# Substitutions in a minibinder against an archaeal methyltransferase

The target is a class I SAM-dependent methyltransferase from Pyrodictiaceae.

Target sequence: MIAFTITTFLTTTCSTGWCQDFLKDSRSIIAYYNELSKDYDRLYAREQLDKYTILFRAAYVDIEHANILVDLGCGTGLLLEYLQVVSGRANTIYYLCIDFSLGMISRAVEKHRSRKLYYVDYVVADINSIPLRKCVGNVVFVMVSVLRQGEEGVVLRLKEAYSSSTLVVGLLVGEKNKVCPKLGSCKFVGKVGYECLYVC

Starting binder sequence: MIEDLLFDGDKPKIVSPLPDPDKPGVQIYAKIRHHPDGSKTIHVIRVDEDGNVTVLEKTLPPGDDTLEEEVEKLVEEIKKL

The predicted pose of the binder on its target:
């Protein structure tokens, strides 16, 4: 199974050339992720769960004290399903699923429809401008399979805006890169597929 | 209460994932609350260039599978305001 970001997946699947013009603008990218959402869980679920296991073990204390878990680029909401399996906090922590793809959000909502959900919201928004107030208590941000190398600035801006938060972050480094880069003051905690994992 | 958490009145210039190509300074968001009884409340939120907020709301019954279509309808409606 090939590990993808949204950005890296688009780059990889379009490396053959016929998709590059289609994927250059934001509307084309959003439309592509809307179509991808129909099969996302089937293609990527196992690898994503491995990433969550590493990250949640490394950030266990922060997650146990969190009021809000913000899943940035949540896709089809696999993190909520993971949380419900591995944590007694799933029904007491506020889970906020933010993704720019209505298709991904719709799939997440459909997938979760038979679950008893108490503190769950889904938001269609751009993660580069998060519609979350700065004084929201103990927040853990999760940003997995969203960032590629060269986009590390998002992590720094998020820590600056929410300075008391904990960030649980993946950085996609490409197929041939065996060395995970240093990411500011973040602690490297593991690598799964082509994604380096950090707790900040 | 939760709506208060989602709306910071500060600008930024962002790409709207629910775009209105005729009004690029307008930002449109969608929020879906999943209630314990299985019903879902959709809020489609429009923020204009002056920071004014307009909200459309619809609640879908438990088991409804038309979420994406209903969000798209509300988005088209809020664009006309």
């Amino acid at each position: 199974m090939i590990a993808f970001t949204i950005t890296t997946f688009l780059t990889t699947t379009c490396s053959t050339g016929w998709c590059q013009d289609f994927l250059k603008d934001s509307r084309s990218i959003i439309a592509y992720y809307n179509e991808l959402s129909k099969d996302y869980d089937r293609l990527y679920a196992r690898e994503q769960l491995d990433k969550y296991t590493i990250l949640f073990r490394a950030a266990y204390v922060d997650i146990e004290h969190a009021n809000i878990l913000v899943d940035l680029g949540c896709g089809t909401g696999l993190l909520l399903e993971y949380l419900q399996v591995v944590s007694g906090r799933a029904n007491t922590i506020y889970y906020l699923c933010i993704d720019f793809s209505l298709g991904m959000i719709s799939r997440a909502v459909e997938k979760h429809r038979s679950r008893k959900l108490y503190y769950v919201d889904y938001v269609v928004a751009d993660i580069n401008s998060i519609p979350l107030r700065k004084c929201v208590g103990n927040v853990v941000f999760v940003m997995v399979s969203v960032l590629r190398q060269g986009e590390e600035g998002v992590v720094l801006r998020l820590k600056e805006a929410y300075s008391s938060s904990t960030l649980v972050v993946g950085l996609l480094v490409g197929e041939k890169n065996k060395v995970c880069p240093k990411l500011g003051s973040c602690k490297f905690v593991g690598k799964v597929g082509y994604e380096c994992l950090y707790v900040c | 209460m939760i709506e208060d958490l989602l709306f910071d009145g500060d600008k930024p210039k962002i790409v709207s994932p629910l775009p209105d190509p005729d009004k690029p300074g307008v930002q449109i968001y969608a929020k879906i609350r999943h209630h314990p009884d299985g019903s879902k409340t959709i809020h489609v939120i429009r923020v204009d260039e002056d920071g004014n907020v307009t909200v459309l709301e619809k609640t879908l019954p438990p088991g409804d599978d038309t979420l994406e279509e209903e969000v798209e309808k509300l988005v088209e409606e809020i664009k006309k305001l």

All structures and binding effects here are computed rather than measured, and may be mistaken.

## Step 1: P17F

The binder's Pro17, in a loop, rests against target Phe100, Val124 and Ala125. Is P17F predicted to bind more strongly or more weakly?

More weakly, so the starting design remains the reference. The variant cannot be placed on the target with confidence. Phenylalanine may be too bulky here, or the loop may need proline's rigidity.

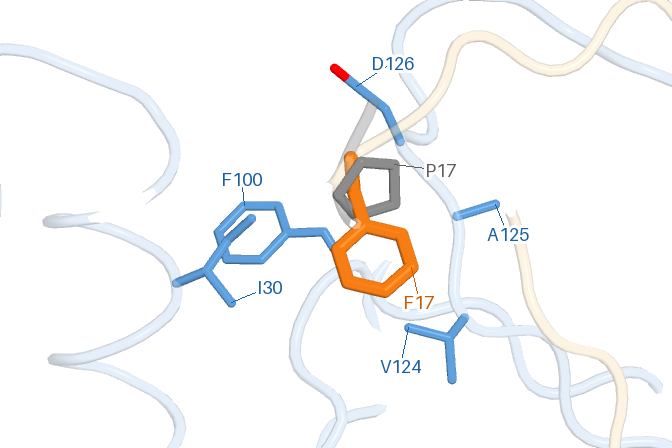
P17F near target Phe100, Val124 and Ala125, with the old side chain gray, the new one orange and target residues blue. These views use one predicted model apiece and draw its polar contacts as dashes; some don't hold up in repeat predictions, and the text doesn't count them.

## Step 2: E68W

Glu68, on the binder's helix, touches target Leu102 and Ser106. What is the predicted consequence of E68W for binding?

None, and Glu68 stays. Tryptophan keeps both contacts and adds target Asn34 and Gly103, but covering more surface brings no evident benefit.

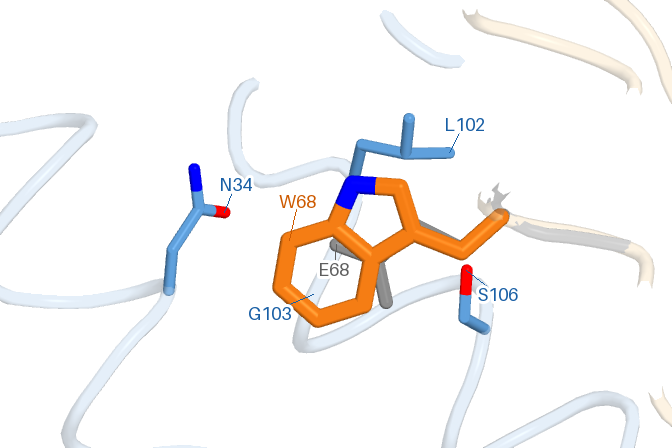
E68W beside target Asn34, Leu102, Gly103 and Ser106.

## Step 3: L6F/F7E/G63D

In the binder's loops, Leu6 lies against target Leu96 and Val123, Phe7 grazes target Pro131, and Gly63 has no lasting contact. How does L6F/F7E/G63D affect modelled binding?

Favourably, and this variant becomes the reference. The binder shifts, and its His34 gains a hydrogen bond to the backbone of target His112. None of the new residues touches the target consistently in this model, so the gain may be indirect, and no single substitution can be credited.

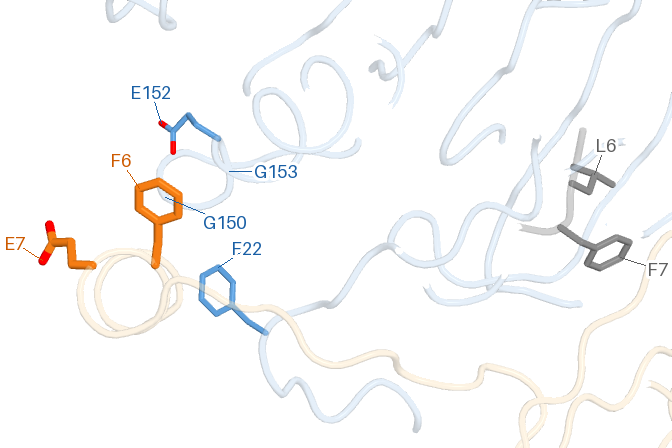
L6F and F7E, with the old binder laid onto the new pose, near target Phe22, Gly150, Glu152 and Gly153.

## Step 4: K11Q

The binder's Lys11 sits in a loop with no stable target contact. Does K11Q leave predicted affinity intact?

No, it drops, and Lys11 is kept. Glutamine makes no stable contact either, but the binder moves, losing the hydrogen bond from its His34 to target His112 and the contact of its Glu72 with target Leu102. Why it moves is unclear.

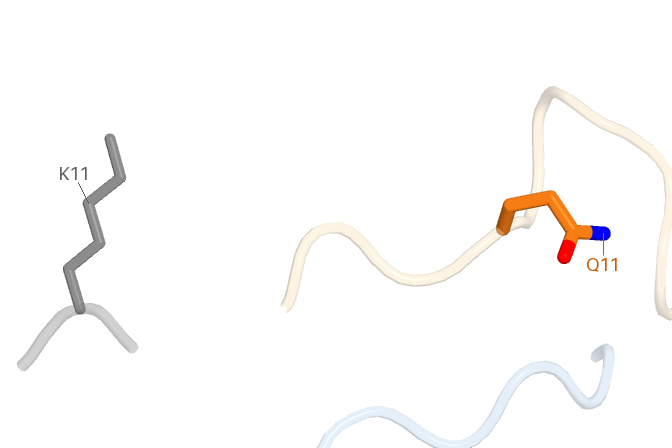
K11Q, with the old binder laid onto the new pose and no target residue close enough to draw.

## Step 5: H34L

His34, on the binder's first strand, hydrogen-bonds to the backbone of target His112, touches target Leu117 and pairs backbone to backbone with target Val120. Is H34L predicted to improve on the reference?

Yes, by a wide margin, and it becomes the reference. Leucine keeps the Val120 pairing and nestles against target His112, Arg113 and Tyr122. The binder resettles, bringing its Pro36 onto target Lys116 and Leu117, though its Lys40 now nears the like-charged target Arg113. Nonpolar packing against the two rings and the arginine's carbon chain probably outweighs the lost hydrogen bond.

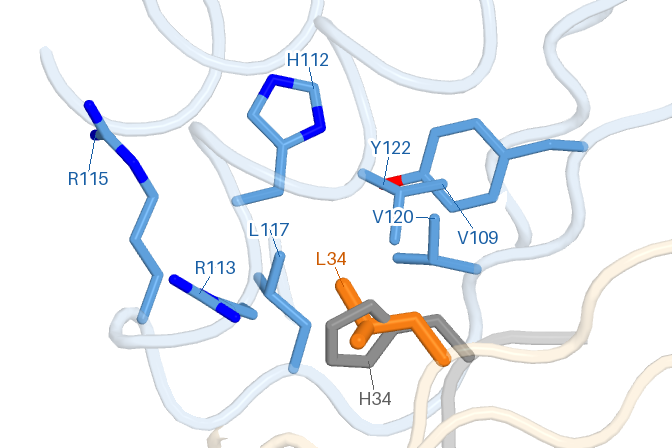
H34L among target His112, Arg113, Leu117, Val120 and Tyr122.

## Step 6: L34F/H43N/E72L

The binder's Leu34 fills that site, His43 on its second strand has no regular target contact, and Glu72 on its helix touches target Leu102. Is L34F/H43N/E72L expected to bind more strongly or more weakly?

Much more weakly, so the reference stands. Phe34 retains only target Arg113, while Asn43 and Leu72 behave like their predecessors. In the shifted pose, binder Ile32 loses its packing on target Tyr122, and binder Pro36 leaves target Lys116 and Leu117. An oversized ring at position 34 is a plausible cause, but it is not tested alone.

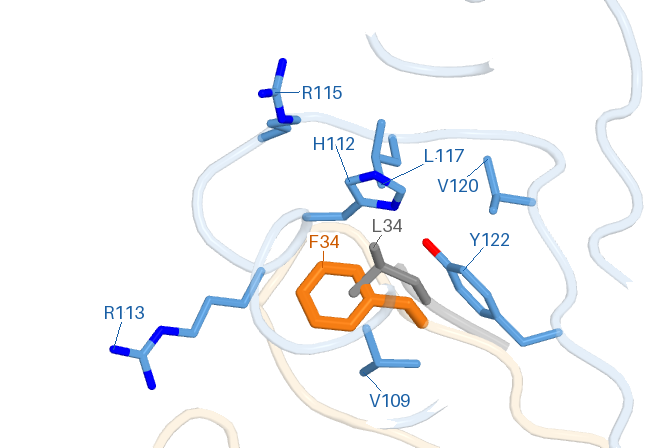
L34F among target His112, Arg113, Val120 and Tyr122.

## Step 7: E68W

In the current reference, binder Glu68 touches only target Leu102. What does E68W do to predicted binding in this setting?

Essentially nothing, and it is not adopted. Tryptophan reaches target Asn34, Leu102 and Gly103, while binder Lys31 loses target Val123. The added contacts may be too superficial to matter.

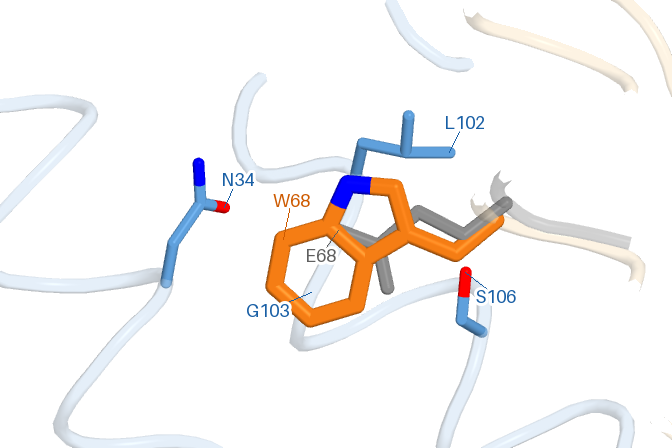
E68W near target Asn34, Leu102 and Gly103.

## Step 8: I32K

Ile32, on the binder's first strand, meets target Tyr122 through both backbone hydrogen bonding and side-chain packing. What effect does I32K have on computed binding?

A strongly unfavourable one, so Ile32 stays. No reliable binding pose emerges. Lysine probably puts a charge where the tyrosine needs a nonpolar partner, and it lacks the branched shape that suits a strand.

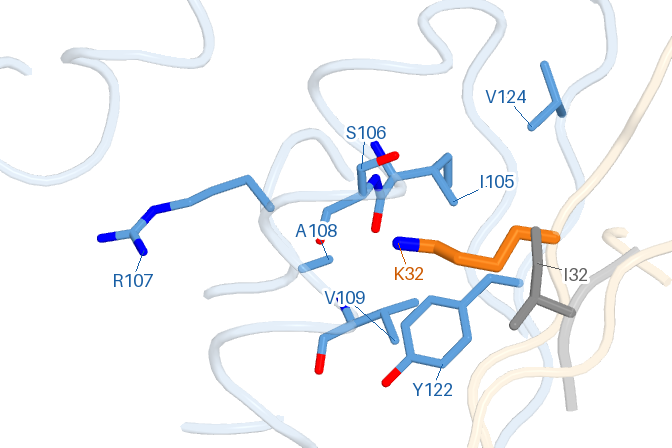
I32K, laid onto the earlier design's pose, near target Ile105, Val109, Tyr122 and Val124.

## Step 9: E68K

E68K reverses the charge of binder Glu68, which lies against target Leu102. Does predicted affinity survive?

Yes, about unchanged, and the reference is retained. Lysine also touches Leu102, although the pose moves and binder Asp65 loses a salt bridge to target Arg113. The sign of the charge at position 68 seems unimportant.

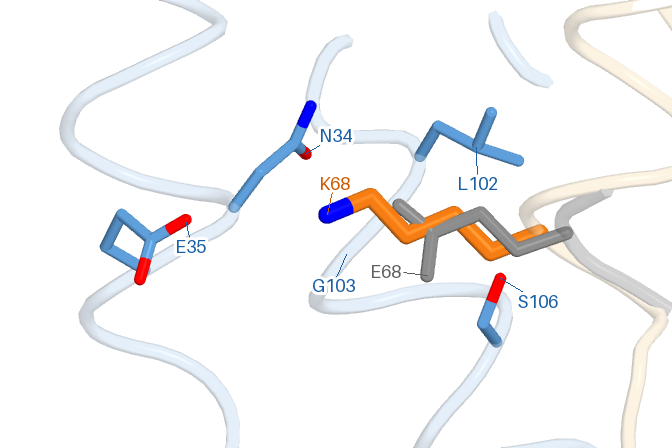
E68K near target Leu102, Gly103 and Ser106.

## Step 10: L18Y

The binder's loop residue Leu18 leans on target Val124. Is L18Y a predicted improvement on the reference?

No, the two are roughly equal, and Leu18 stays. Tyrosine likewise touches only Val124. Binder Ile14, Val15 and Glu68 pick up target Pro131, Asp126 and Ser106 respectively, without apparent benefit.

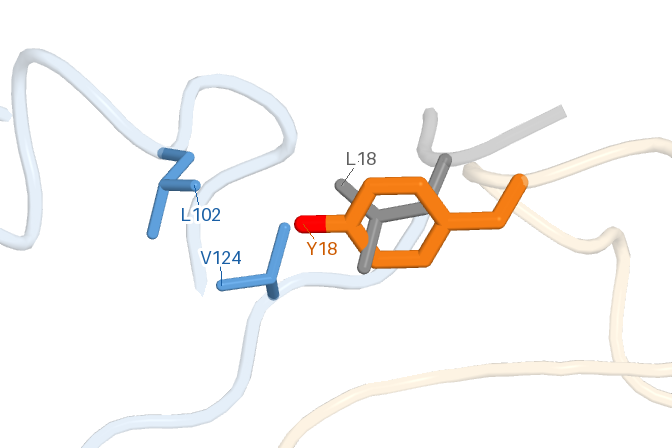
L18Y beside target Leu102 and Val124.

## Step 11: H43Y

His43, on the binder's second strand, has no persistent partner on the target. Is modelled binding stronger or weaker with H43Y?

Neither, so the reference holds. Tyrosine finds no partner either. The binder shifts, its Glu68 gaining target Ser106 and its Pro17 losing all three target contacts. This hints that lost contacts alone do not explain the P17F result.

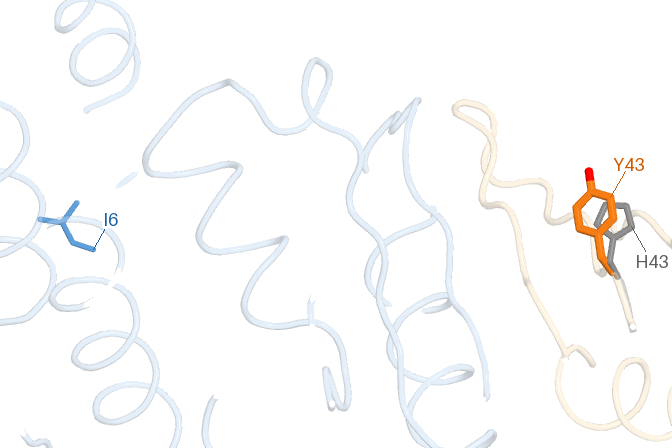
H43Y with target Ile6.

## Step 12: L67D

Leu67, on the binder's helix, packs against Ser106 and Val109 of a target helix. What verdict describes predicted binding after L67D?

Decline, and Leu67 is kept. Aspartate hydrogen-bonds to Ser106 but gives up Val109, which binder Ile32 now touches. The pose changes, and binder Asp64 loses a backbone hydrogen bond with target Arg113. The new polar bond probably cannot repay the loss of hydrophobic packing.

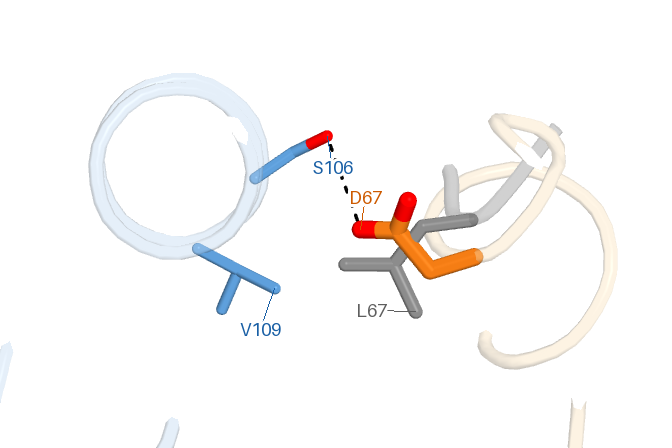
L67D facing target Ser106 and Val109.

## Step 13: L18F

Binder Leu18 still touches only target Val124. How would you characterise the predicted effect of L18F?

Favourable, and this variant becomes the reference. Phenylalanine spans target Val124 and Leu102. Binder Leu5 also gains target Tyr94 and binder Glu7 pairs with the backbone of target Pro131, while binder Asp65 loses its salt bridge to target Arg113. Bridging two hydrophobic residues probably helps. Tyrosine does not make this bridge, perhaps because its hydroxyl favours another orientation.

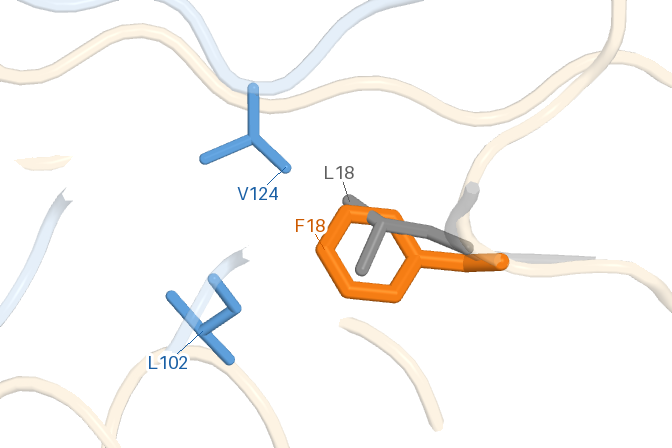
L18F beside target Leu102 and Val124.

## Step 14: E3S

Glu3, in the binder's opening loop, only brushes target Arg133. Does E3S preserve predicted affinity?

Yes, but without a gain, so Glu3 stays. Serine has no lasting contact, and binder Ile2, Leu5 and Glu7 lose their links to target Asp121, Ile68 and Pro131 respectively. These particular contacts appear dispensable.

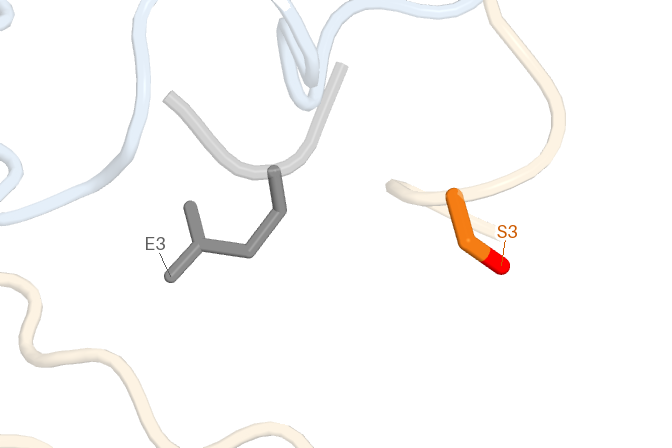
E3S, with the old binder laid onto the new pose and no target residue within drawing range.

## Step 15: I14M/D64F/E68Q

In the binder's loops, Ile14 touches target Asp126 and Ser129, and Asp64 skims target Glu110 and Arg113. Its helical Glu68 touches target Leu102. Is I14M/D64F/E68Q expected to beat the reference?

No, it is roughly equal and is set aside. Met14 keeps only Ser129, Phe64 finds no stable partner, and Gln68 stays on Leu102. Binder Val15 gains a backbone hydrogen bond with target Asp126. The substitutions may each be harmless, or their effects may cancel.

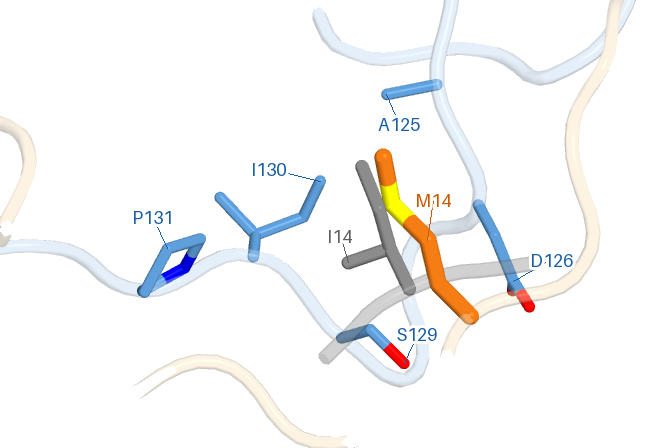
I14M near target Asp126, Ser129 and Pro131.

## Step 16: M1Y/I14L/P36N

Among the binder's loop residues, Met1 touches target Tyr94, Ile14 touches target Asp126 and Ser129, and Pro36 lies along target Lys116, Leu117 and Tyr118. Is predicted binding stronger or weaker with M1Y/I14L/P36N?

Weaker, and the reference remains. Tyr1 loses its hold, Leu14 only grazes target Asp126 and Asn128, and Asn36 keeps just Tyr118. The three links lost in step 14 disappear too. Thinner packing at the substituted sites probably contributes, but their shares cannot be separated.

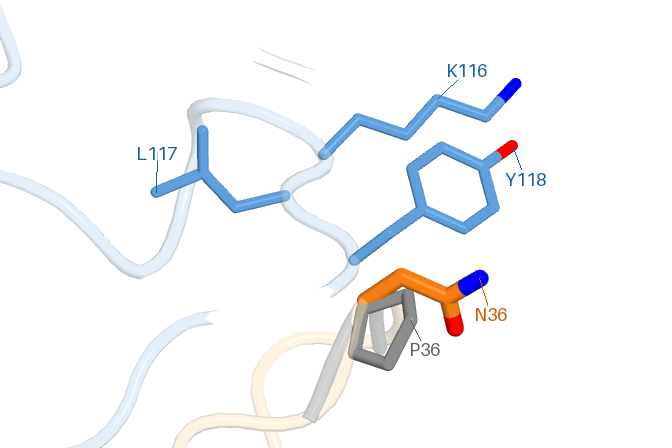
P36N beside target Lys116, Leu117 and Tyr118.

## Step 17: L5F/A30I/R33E

Binder Leu5 packs against target Ile68, Tyr94 and Val136 and pairs with the backbone of target Arg133. On the binder's first strand, Ala30 touches and pairs with target Val124, and Arg33 forms a salt bridge with target Asp121. What is the predicted consequence of L5F/A30I/R33E?

A steep decline, so none is kept. Phe5 has no stable contact, Ile30 preserves alanine's interactions, and Glu33 sets a negative charge beside Asp121. The binder shifts, pulling its Phe18 off target Val124 and its Glu72 off target Leu102, though its Asp65 regains the salt bridge to target Arg113. Repulsion and the dislodged loop are both plausible causes, but neither is isolated.

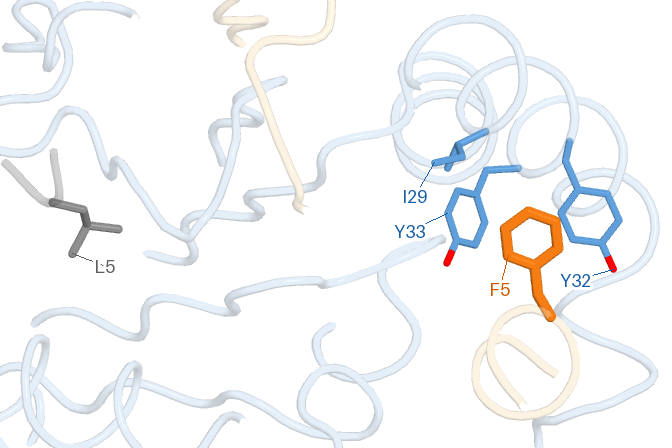
L5F, with the old binder laid onto the new pose, near target Ile29, Tyr32 and Tyr33.

## Step 18: E68D

E68D shortens the binder side chain resting on target Leu102 while keeping its charge. What is the effect on modelled binding?

Neutral, and Glu68 stays. Aspartate trades Leu102 for a hydrogen bond to target Ser106. Binder Val15 gains a backbone hydrogen bond with target Asp126, while binder Leu5 and Lys13 lose target Ile68 and Ser129. Position 68 again appears tolerant.

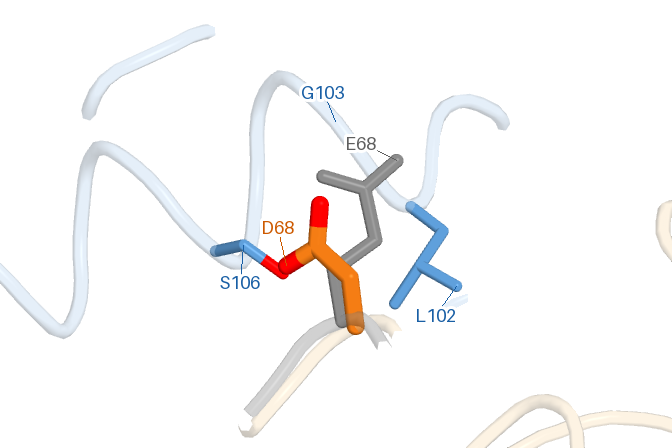
E68D near target Leu102, Gly103 and Ser106.

## What this target wants from a binder

The best design is the reference from step 13, carrying L6F/F7E/L18F/H34L/G63D. It is predicted to bind far better than the start, with a confidently modelled interface.

Final binder sequence: MIEDLFEDGDKPKIVSPFPDPDKPGVQIYAKIRLHPDGSKTIHVIRVDEDGNVTVLEKTLPPDDDTLEEEVEKLVEEIKKL

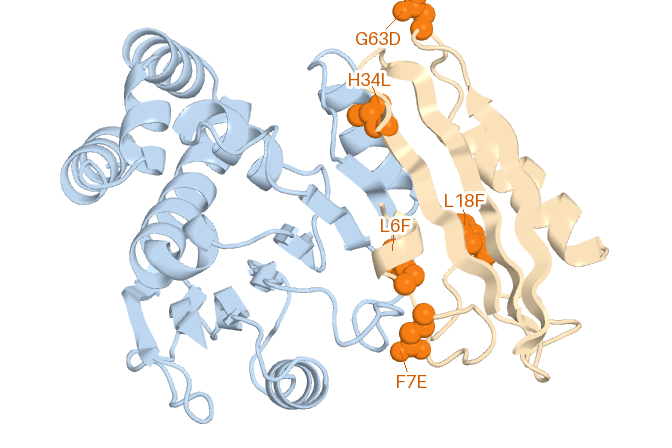
The final complex, with the target pale blue, the binder pale orange and the side chains that differ from the start as orange spheres.

The predictions favour a binder strand paired with the target's strand, through binder Ala30 to target Val124 and binder Ile32 to target Tyr122. Nonpolar side chains of suitable size support it: isoleucine at 32, leucine at 34 against target His112, Arg113 and Tyr122, phenylalanine at 18 across target Leu102 and Val124, and leucine at 67 on target Val109. Proline is preferred to phenylalanine at 17.

Evidence from combined substitutions is less certain, but favours keeping binder Leu5, Pro36 and Arg33, the last opposite target Asp121. In the final model, binder Phe6 also packs against target Val123, Pro131 and Leu132, and binder Asp8 forms a salt bridge with target Arg133.

The predictions argue against lysine at binder position 32, aspartate at 67 and glutamine at 11, and more tentatively against a large ring at 34 or an acid at 33. Positions 3, 43 and 68 tolerate change, but nothing tried there improves predicted binding.